Researcher: A tyrosine stands out from a helix of our target, the DUF1330 domain-containing protein of Tritonibacter litoralis, facing a nanobody binder.

The target sequence is MPVTVMAVTSVNEENPEALSTYLYLTTPLIHQAGGRVVRSYTVKHSLEGGDQAQTVTLIEYPSQDVVDRLFNSSEYAAIRPIREQAFCNYQVSIVE

The starting binder is QVQLVESGGGLVQAGGSLRLSCAASGYVPRVLNMGWFRQAPGKEREGVAAMPNGKSRALYADSVKGRFTISRDKGKNTVYLQMDSLKPEDTATYYCAALEKESTLHFTFHWGQGTQVTVSS

In silico complex, binder last:
């Protein structure tokens, strides 16, 4: 049963090279797990809660098993320092 | 559009050196990051080195730090991997990889065809 993962991120504009490194490291992991981007949204402006640039990305994976293996992998854990440089805010959730 | 061609693989004795090269062609100004991955038989493909565009320092897998050096040729879209003090554990197919930004929200990851590195004891 396919699983959809939602990423809500705010890019750290002061370190754009970290974003490219983050994507370089994570994109192969997502593809190897069979993930594909279904839809992305960028906040145009906020109706409530102050203006903050955010991107919402929806990625579909073929099963819960591959999502668990990916997000619990040592490869994904090792990316955390770059992820923390790349984003001011970072949330990843399974959605339905 | 972006095409990657690796060269420089081969057979080498343990302790020896090899230099891999990867030339990128196509719409290169949109390439944000280039580097190397490797895959040994029966193992998952793993990152070896990354060279971001701009000021960021190169990144290396722990297993190759101090032995491998990634570099970039100014004015050409070519990255190199200098591999020194090679060990039998370094035996793998080495793949050049590049991240291309196609638009604000769309990125494409490109792989080369791979070049074999074999380190004999």
């Amino acid at each position: 049963m396919p699983v959809t993962v939602m990423a809500v991120t705010s890019v750290n504009e002061e370190n754009p090279e970290a974003l490219s490194t983050y994507l370089y490291l994570t994109t192969p992991l997502i593809h190897q797990a069979g993930g594909r981007v279904v839809r992305s949204y960028t906040v145009k402006h906020s109706l409530e809660g102050g203006d903050q640039a955010q991107t919402v990305t929806l990625i579909e994976y073929p099963s819960q098993d591959v999502v668990d293996r990916l997000f619990n992998s040592s490869e994904y854990a090792a990316i955390r320092p770059i992820r923390e440089q790349a984003f001011c805010n970072y949330q990843v959730s399974i959605v339905e | 559009q972006v095409q990657l061609v690796e060269s420089g693989g081969g057979l080498v004795q343990a302790g020896g050196s090899l230099r891999l090269s990867c030339a990128a062609s196509g719409y290169v100004p949109r390439v944000l990051n280039m580097g190397w991955f490797r895959q040994a038989p029966g193992k998952e493909r793993e990152g070896v080195a990354a060279m971001p565009n701009g000021k960021s320092r190169a990144l290396y897998a722990d297993s190759v730090k101090g032995r491998f050096t990634i570099s970039r040729d100014k004015g050409k879209n070519t990255v190199y991997l200098q591999m020194d003090s090679l060990k039998p554990e370094d035996t793998a197919t080495y793949y050049c990889a590049a991240l291309e930004k196609e638009s604000t929200l769309h990125f494409t990851f490109h792989w080369g065809q791979g070049t074999q590195v074999t380190v004999s004891s």

How do they meet?

Modeller: Every structure and outcome here is inferred by computation, not measured. Numbering runs sequentially along each chain, without an antibody scheme. That tyrosine, target Y24, lies against binder N33, F37, A50, A97 and F109, and hydrogen-bonds to the backbone at G35 and W36. The binder's CDR2 loop reaches target E17, and CDR3 covers target L23. All mutations are in the binder, each made on the baseline, the best design so far.

Researcher: Is L99V/F107L predicted to bind better?

Modeller: No, far worse, with no reliable pose. Both original CDR3 residues rest on target L23, and L99 also on S20. Smaller side chains may leave that hydrophobic patch poorly covered.

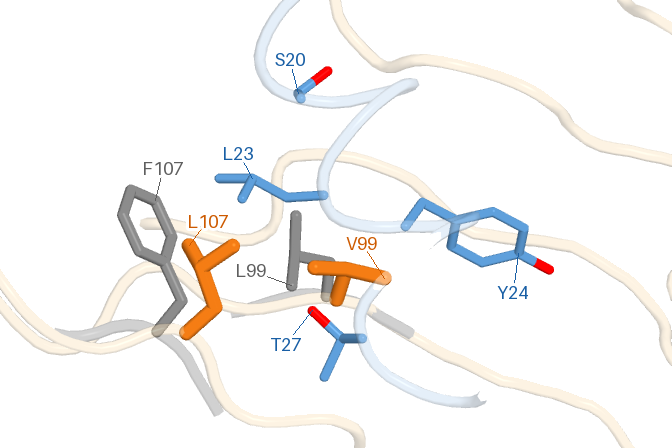
L99V/F107L overlaid on the earlier pose near target S20, L23, Y24 and T27, with old side chains gray, new ones orange and target residues blue. In every panel, a dashed line is a polar contact in that particular model; the text counts only contacts that most of the models share.

Researcher: How would binding shift with N33I?

Modeller: It would probably strengthen, so N33I enters the baseline. This CDR1 position gives up a hydrogen bond to target T21 but still packs against Y24. A nonpolar neighbour apparently suits the ring better.

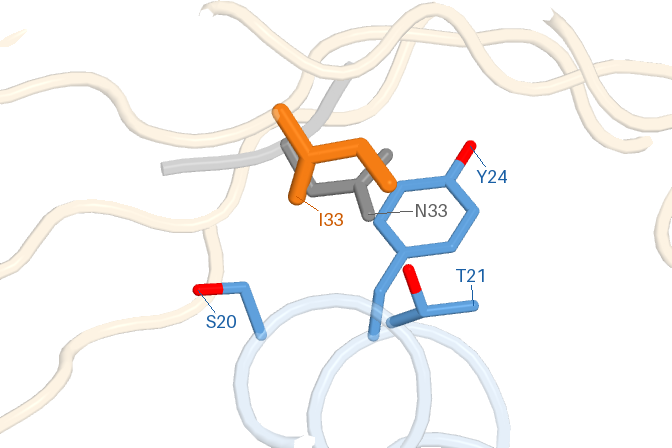
N33I beside target S20, T21 and Y24.

Researcher: Is L99V/F109Y a tighter or a looser binder?

Modeller: Much looser, by prediction, and its placement is uncertain. Binder F109 spans target Y24, T27 and P28, where an added hydroxyl might not fit. L99V recurs too, which makes it suspect without isolating it.

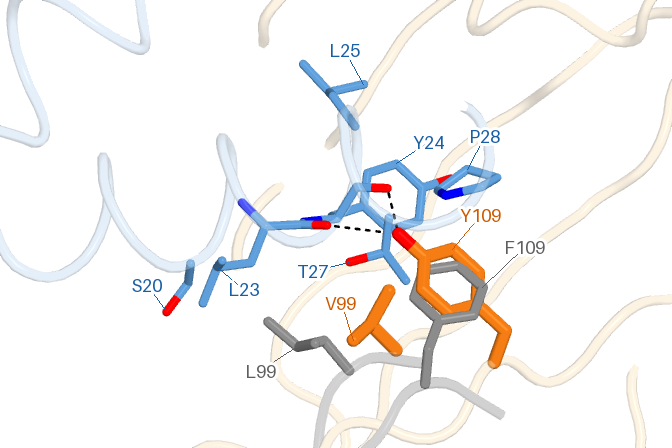
L99V/F109Y near target S20, L23, Y24, T27 and P28.

Researcher: Does A97N/F107V improve predicted binding?

Modeller: No, it is worse. In CDR3, N97 adds a hydrogen bond to target Y24, and V107 still touches L23. Binder L99 trades L23 for Y24, W36 loses its backbone bond to Y24, and L105 leaves target T42. The new bond seems not to repay the disturbance.

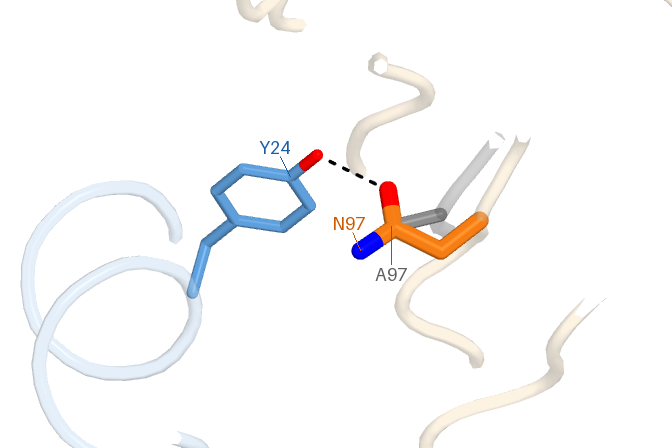
A97N beside target Y24.

Researcher: What would S56G/L59I/L99D do to binding?

Modeller: It would likely weaken greatly. The binder adopts a different pose. In CDR2, G56 only grazes target E17, which the serine hydrogen-bonded, and residue 59 moves from target T21 to S20 and Y24. D99 hardly reaches target L23, plausibly because a charge makes a poor partner for leucine.

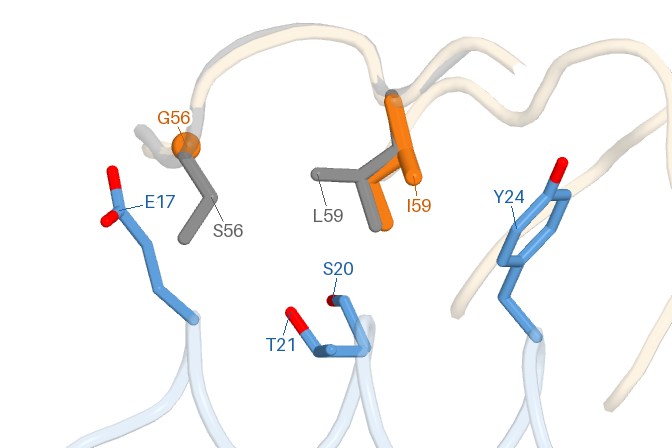
S56G/L59I near target E17, S20, T21 and Y24, with the old binder overlaid on the new pose.

Researcher: Tighter or looser with A50F/G54R?

Modeller: Far looser in the prediction, with no dependable arrangement. Binder A50 sits against target Y24, and the G54 backbone bonds to E17. Either bulky replacement could crowd these close contacts.

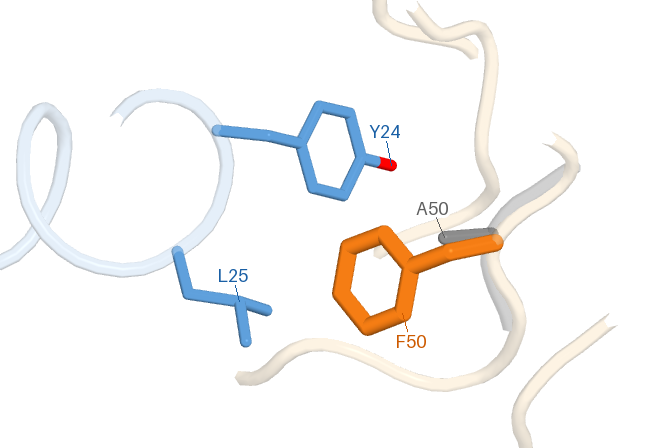
A50F overlaid on the earlier pose near target Y24 and L25.

Researcher: Is G35P/N53A/F107P expected to be better?

Modeller: No, much worse, and no convincing complex forms. Binder G35 and N53 only brush target Y24 and E17 respectively, while F107 covers L23. Prolines remove backbone NH groups and might distort the binder around these contacts.

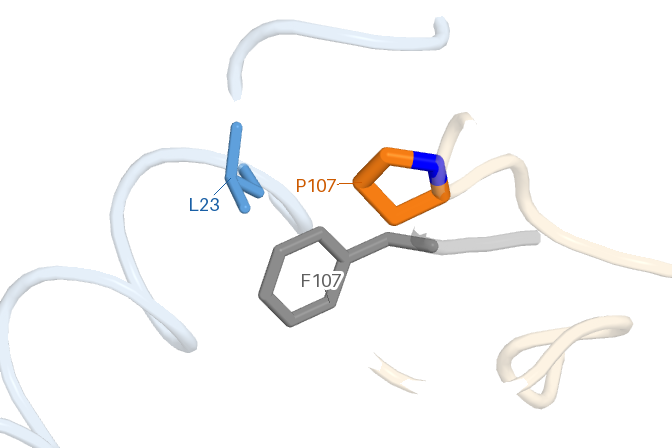
F107P overlaid on the earlier pose near target L23.

Researcher: How would I33P/L105I/F109T affect binding?

Modeller: It would probably fall sharply. The pose becomes unreliable. Binder I33 and F109 both contact target Y24, and L105 rests on T42 in a strand. Losing nonpolar cover around the tyrosine is one possible cause.

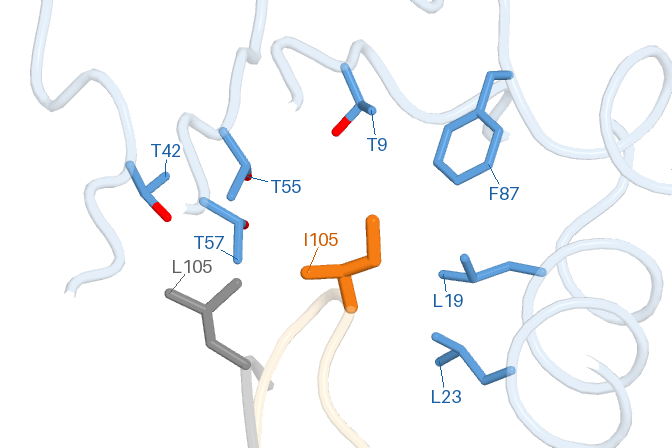
L105I overlaid on the earlier pose near target L19, L23, T42 and T55.

Researcher: Does G35R bind more tightly or more loosely?

Modeller: Far more loosely, as modelled, without a settled pose. Binder G35 barely meets target Y24, but having no side chain may be its contribution: arginine could fill the space the ring needs.

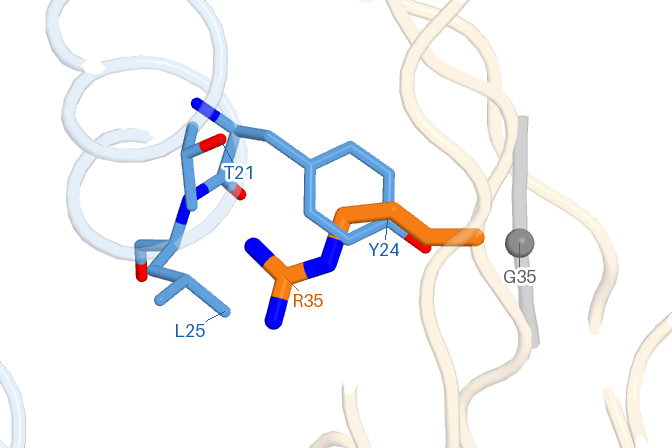
G35R overlaid on the earlier pose near target T21, Y24 and L25.

Researcher: Is F109L predicted to be the better binder?

Modeller: No, comparable, so the baseline keeps F109. Leucine reaches the same target residues, Y24, T27 and P28, which suggests that an aromatic ring is not essential here.

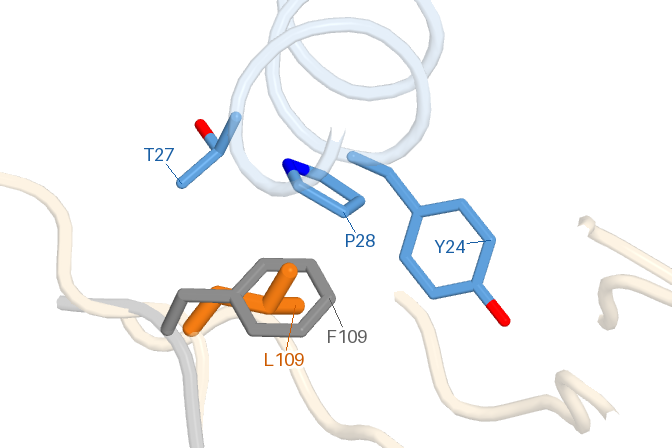
F109L beside target Y24, T27 and P28.

Researcher: How would binding respond to L32F/I33P/L59F?

Modeller: It would likely drop steeply, leaving no trustworthy pose. In the baseline these residues lie on target S20, Y24 and T21 respectively. Proline could bend CDR1, or the added rings could crowd the helix.

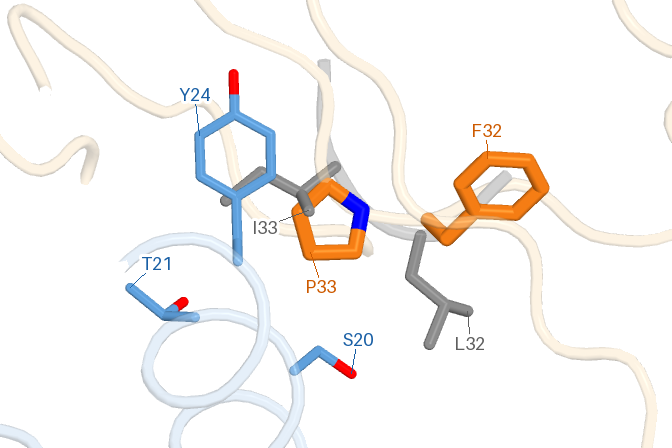
L32F/I33P near target S20, T21 and Y24.

Researcher: Tighter or looser with L32W?

Modeller: Predicted to be much looser, with the binder's position unresolved. L32 packs against target S20, and a broad, rigid indole may be hard to accommodate there.

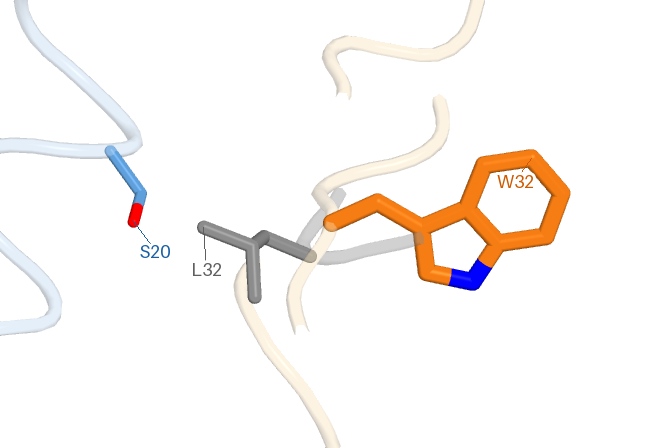
L32W overlaid on the earlier pose near target S20.

Researcher: Does G35E come out better in the predictions?

Modeller: No, far worse, and it finds no firm pose. Both charges now fare badly in place of this glycine next to target Y24, pointing to a lack of room or the cost of burying any charge.

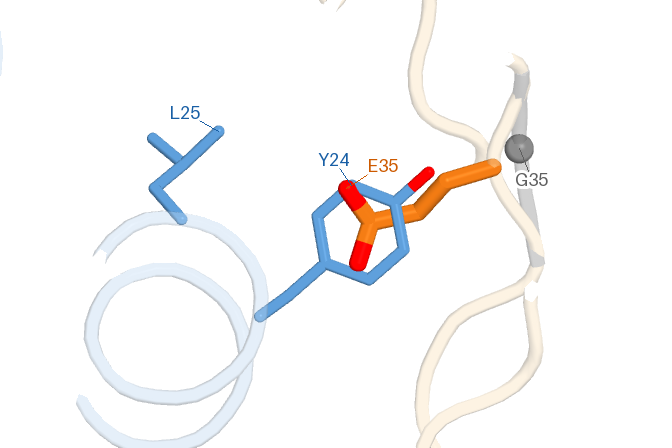
G35E overlaid on the earlier pose near target Y24 and L25.

Researcher: Where would K101M/E102R/L105P take binding?

Modeller: It would probably strengthen, and all three join the baseline. In CDR3, K101 has no steady contact, whereas M101 packs on target L23. P105 sits on target T55 instead of T42, and binder F107 gains T27. Residue 102 makes no lasting contact either way. More hydrophobic cover for L23 is a plausible reason, though no mutation is isolated.

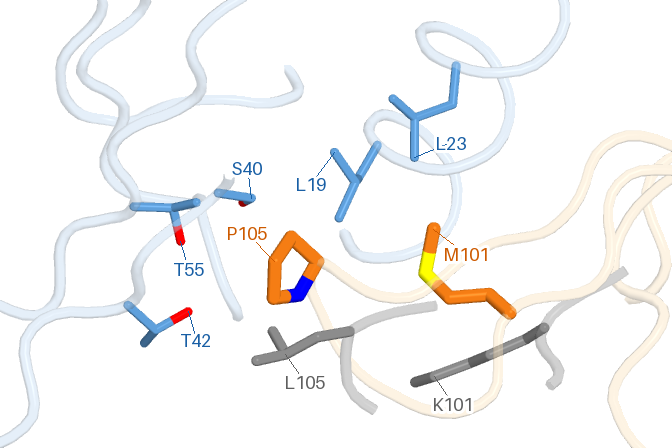
K101M/L105P near target L19, L23, T42 and T55.

Researcher: Is N53Y/M101L/F109I tighter or looser?

Modeller: Far looser by computation, with no credible pose. Binder N53 skims target E17, M101 meets L23, and F109 spans Y24, T27 and P28. Branched replacements might fit poorly, or the new tyrosine might disturb CDR2.

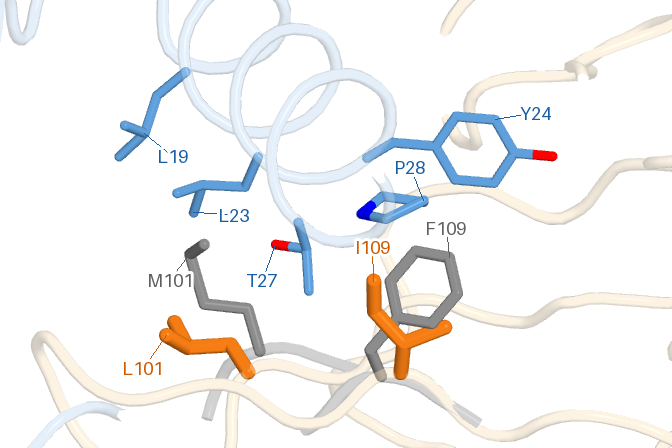
M101L/F109I overlaid on the earlier pose near target L19, L23, Y24, T27 and P28.

Researcher: Is L59F alone a predicted improvement?

Modeller: No, it is worse. The ring keeps target T21 and adds L25, while binder P52 gains contact with E17. However, binder K55 and S56 lose their backbone bonds to E17, and L32 leaves target S20. The larger residue seems to nudge CDR2 out of place.

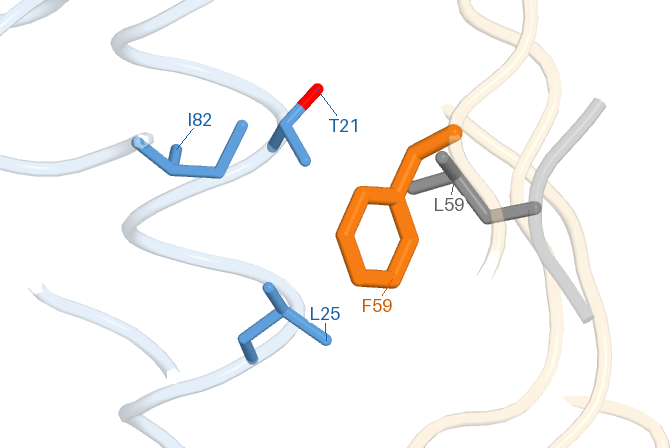
L59F near target T21, L25 and I82.

Researcher: How would binding change with L32R/R57S?

Modeller: It would probably strengthen, and both are carried forward. R32 only grazes target S20, where leucine packed, and residue 57 has no steady contact before or after. Elsewhere, binder G35 gains a backbone bond to target Y24, and L99 packs on that ring. The benefit may be indirect; the mutated residues' own contacts don't explain it.

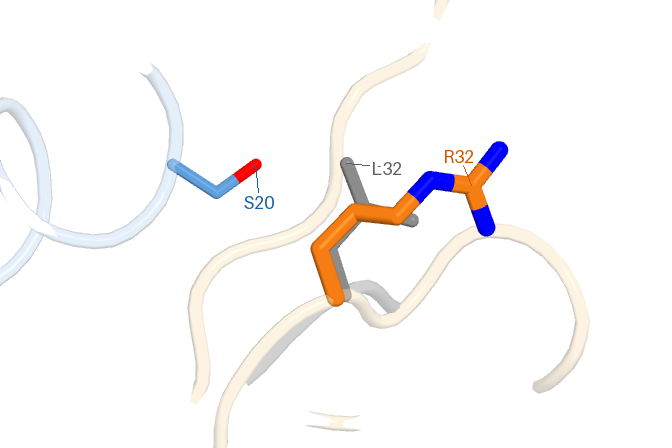
L32R beside target S20.

Researcher: Tighter or looser with R32Q/F107I?

Modeller: Much looser in the model, and no pose is well supported. Binder R32 scarcely touches target S20, while F107 bridges L23 and T27. Losing the ring looks the likelier cause, but the pair can't be separated.

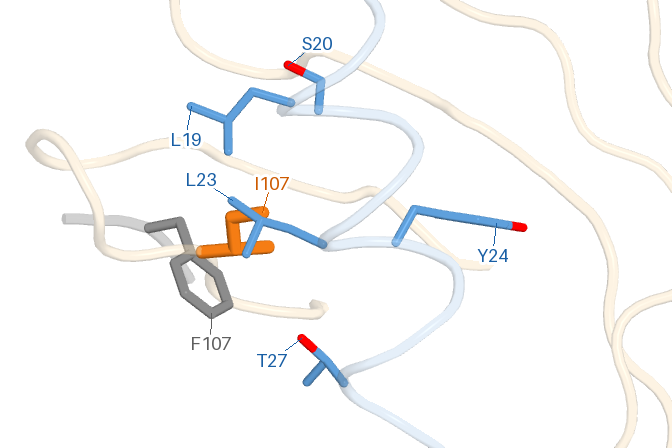
F107I overlaid on the earlier pose near target S20, L23, Y24 and T27.

Researcher: Which design is best overall?

Modeller: The one carrying L32R/N33I/R57S/K101M/E102R/L105P, predicted to bind far better than the start, with a confidently modelled interface.

Its sequence is QVQLVESGGGLVQAGGSLRLSCAASGYVPRVRIMGWFRQAPGKEREGVAAMPNGKSSALYADSVKGRFTISRDKGKNTVYLQMDSLKPEDTATYYCAALEMRSTPHFTFHWGQGTQVTVSS

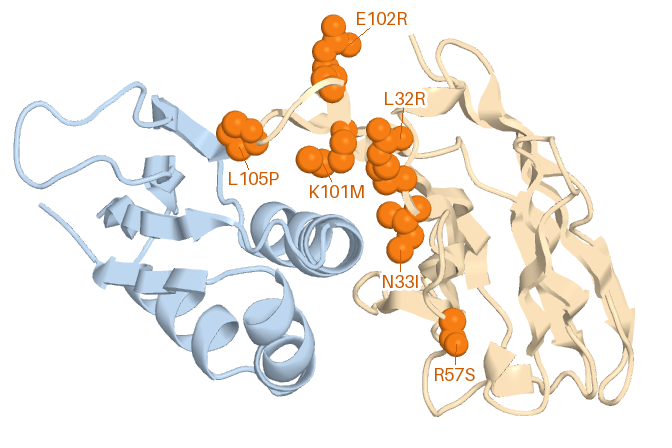
The final complex, with the target pale blue, the binder pale orange and side chains that differ from the start as orange spheres.

Researcher: What does this target want from a binder?

Modeller: The predictions favor a snug, largely nonpolar pocket for target Y24, lined by binder I33, F37, A50, A97, L99 and F109, with backbone hydrogen bonds from G35, W36 and A49. Keep glycine at 35, and probably small residues at 50 and 97. Position 109 accepts phenylalanine or leucine, and beside it in the interface F37 and W111 cover target P28.

For target L23, they favor hydrophobic cover from binder L99, M101 and F107, with P105 reaching target T55. Every mutant replacing L99 or F107 fares worse, though always with other mutations present. For target E17, they favor hydrogen bonds from the backbone of binder residues 54 to 56 and from the S56 side chain.

Avoid charged side chains at binder position 35, tryptophan at 32 and phenylalanine at 59, and be wary of proline at 33. An extra contact is unlikely to help if it costs the backbone bonds to target Y24 or E17.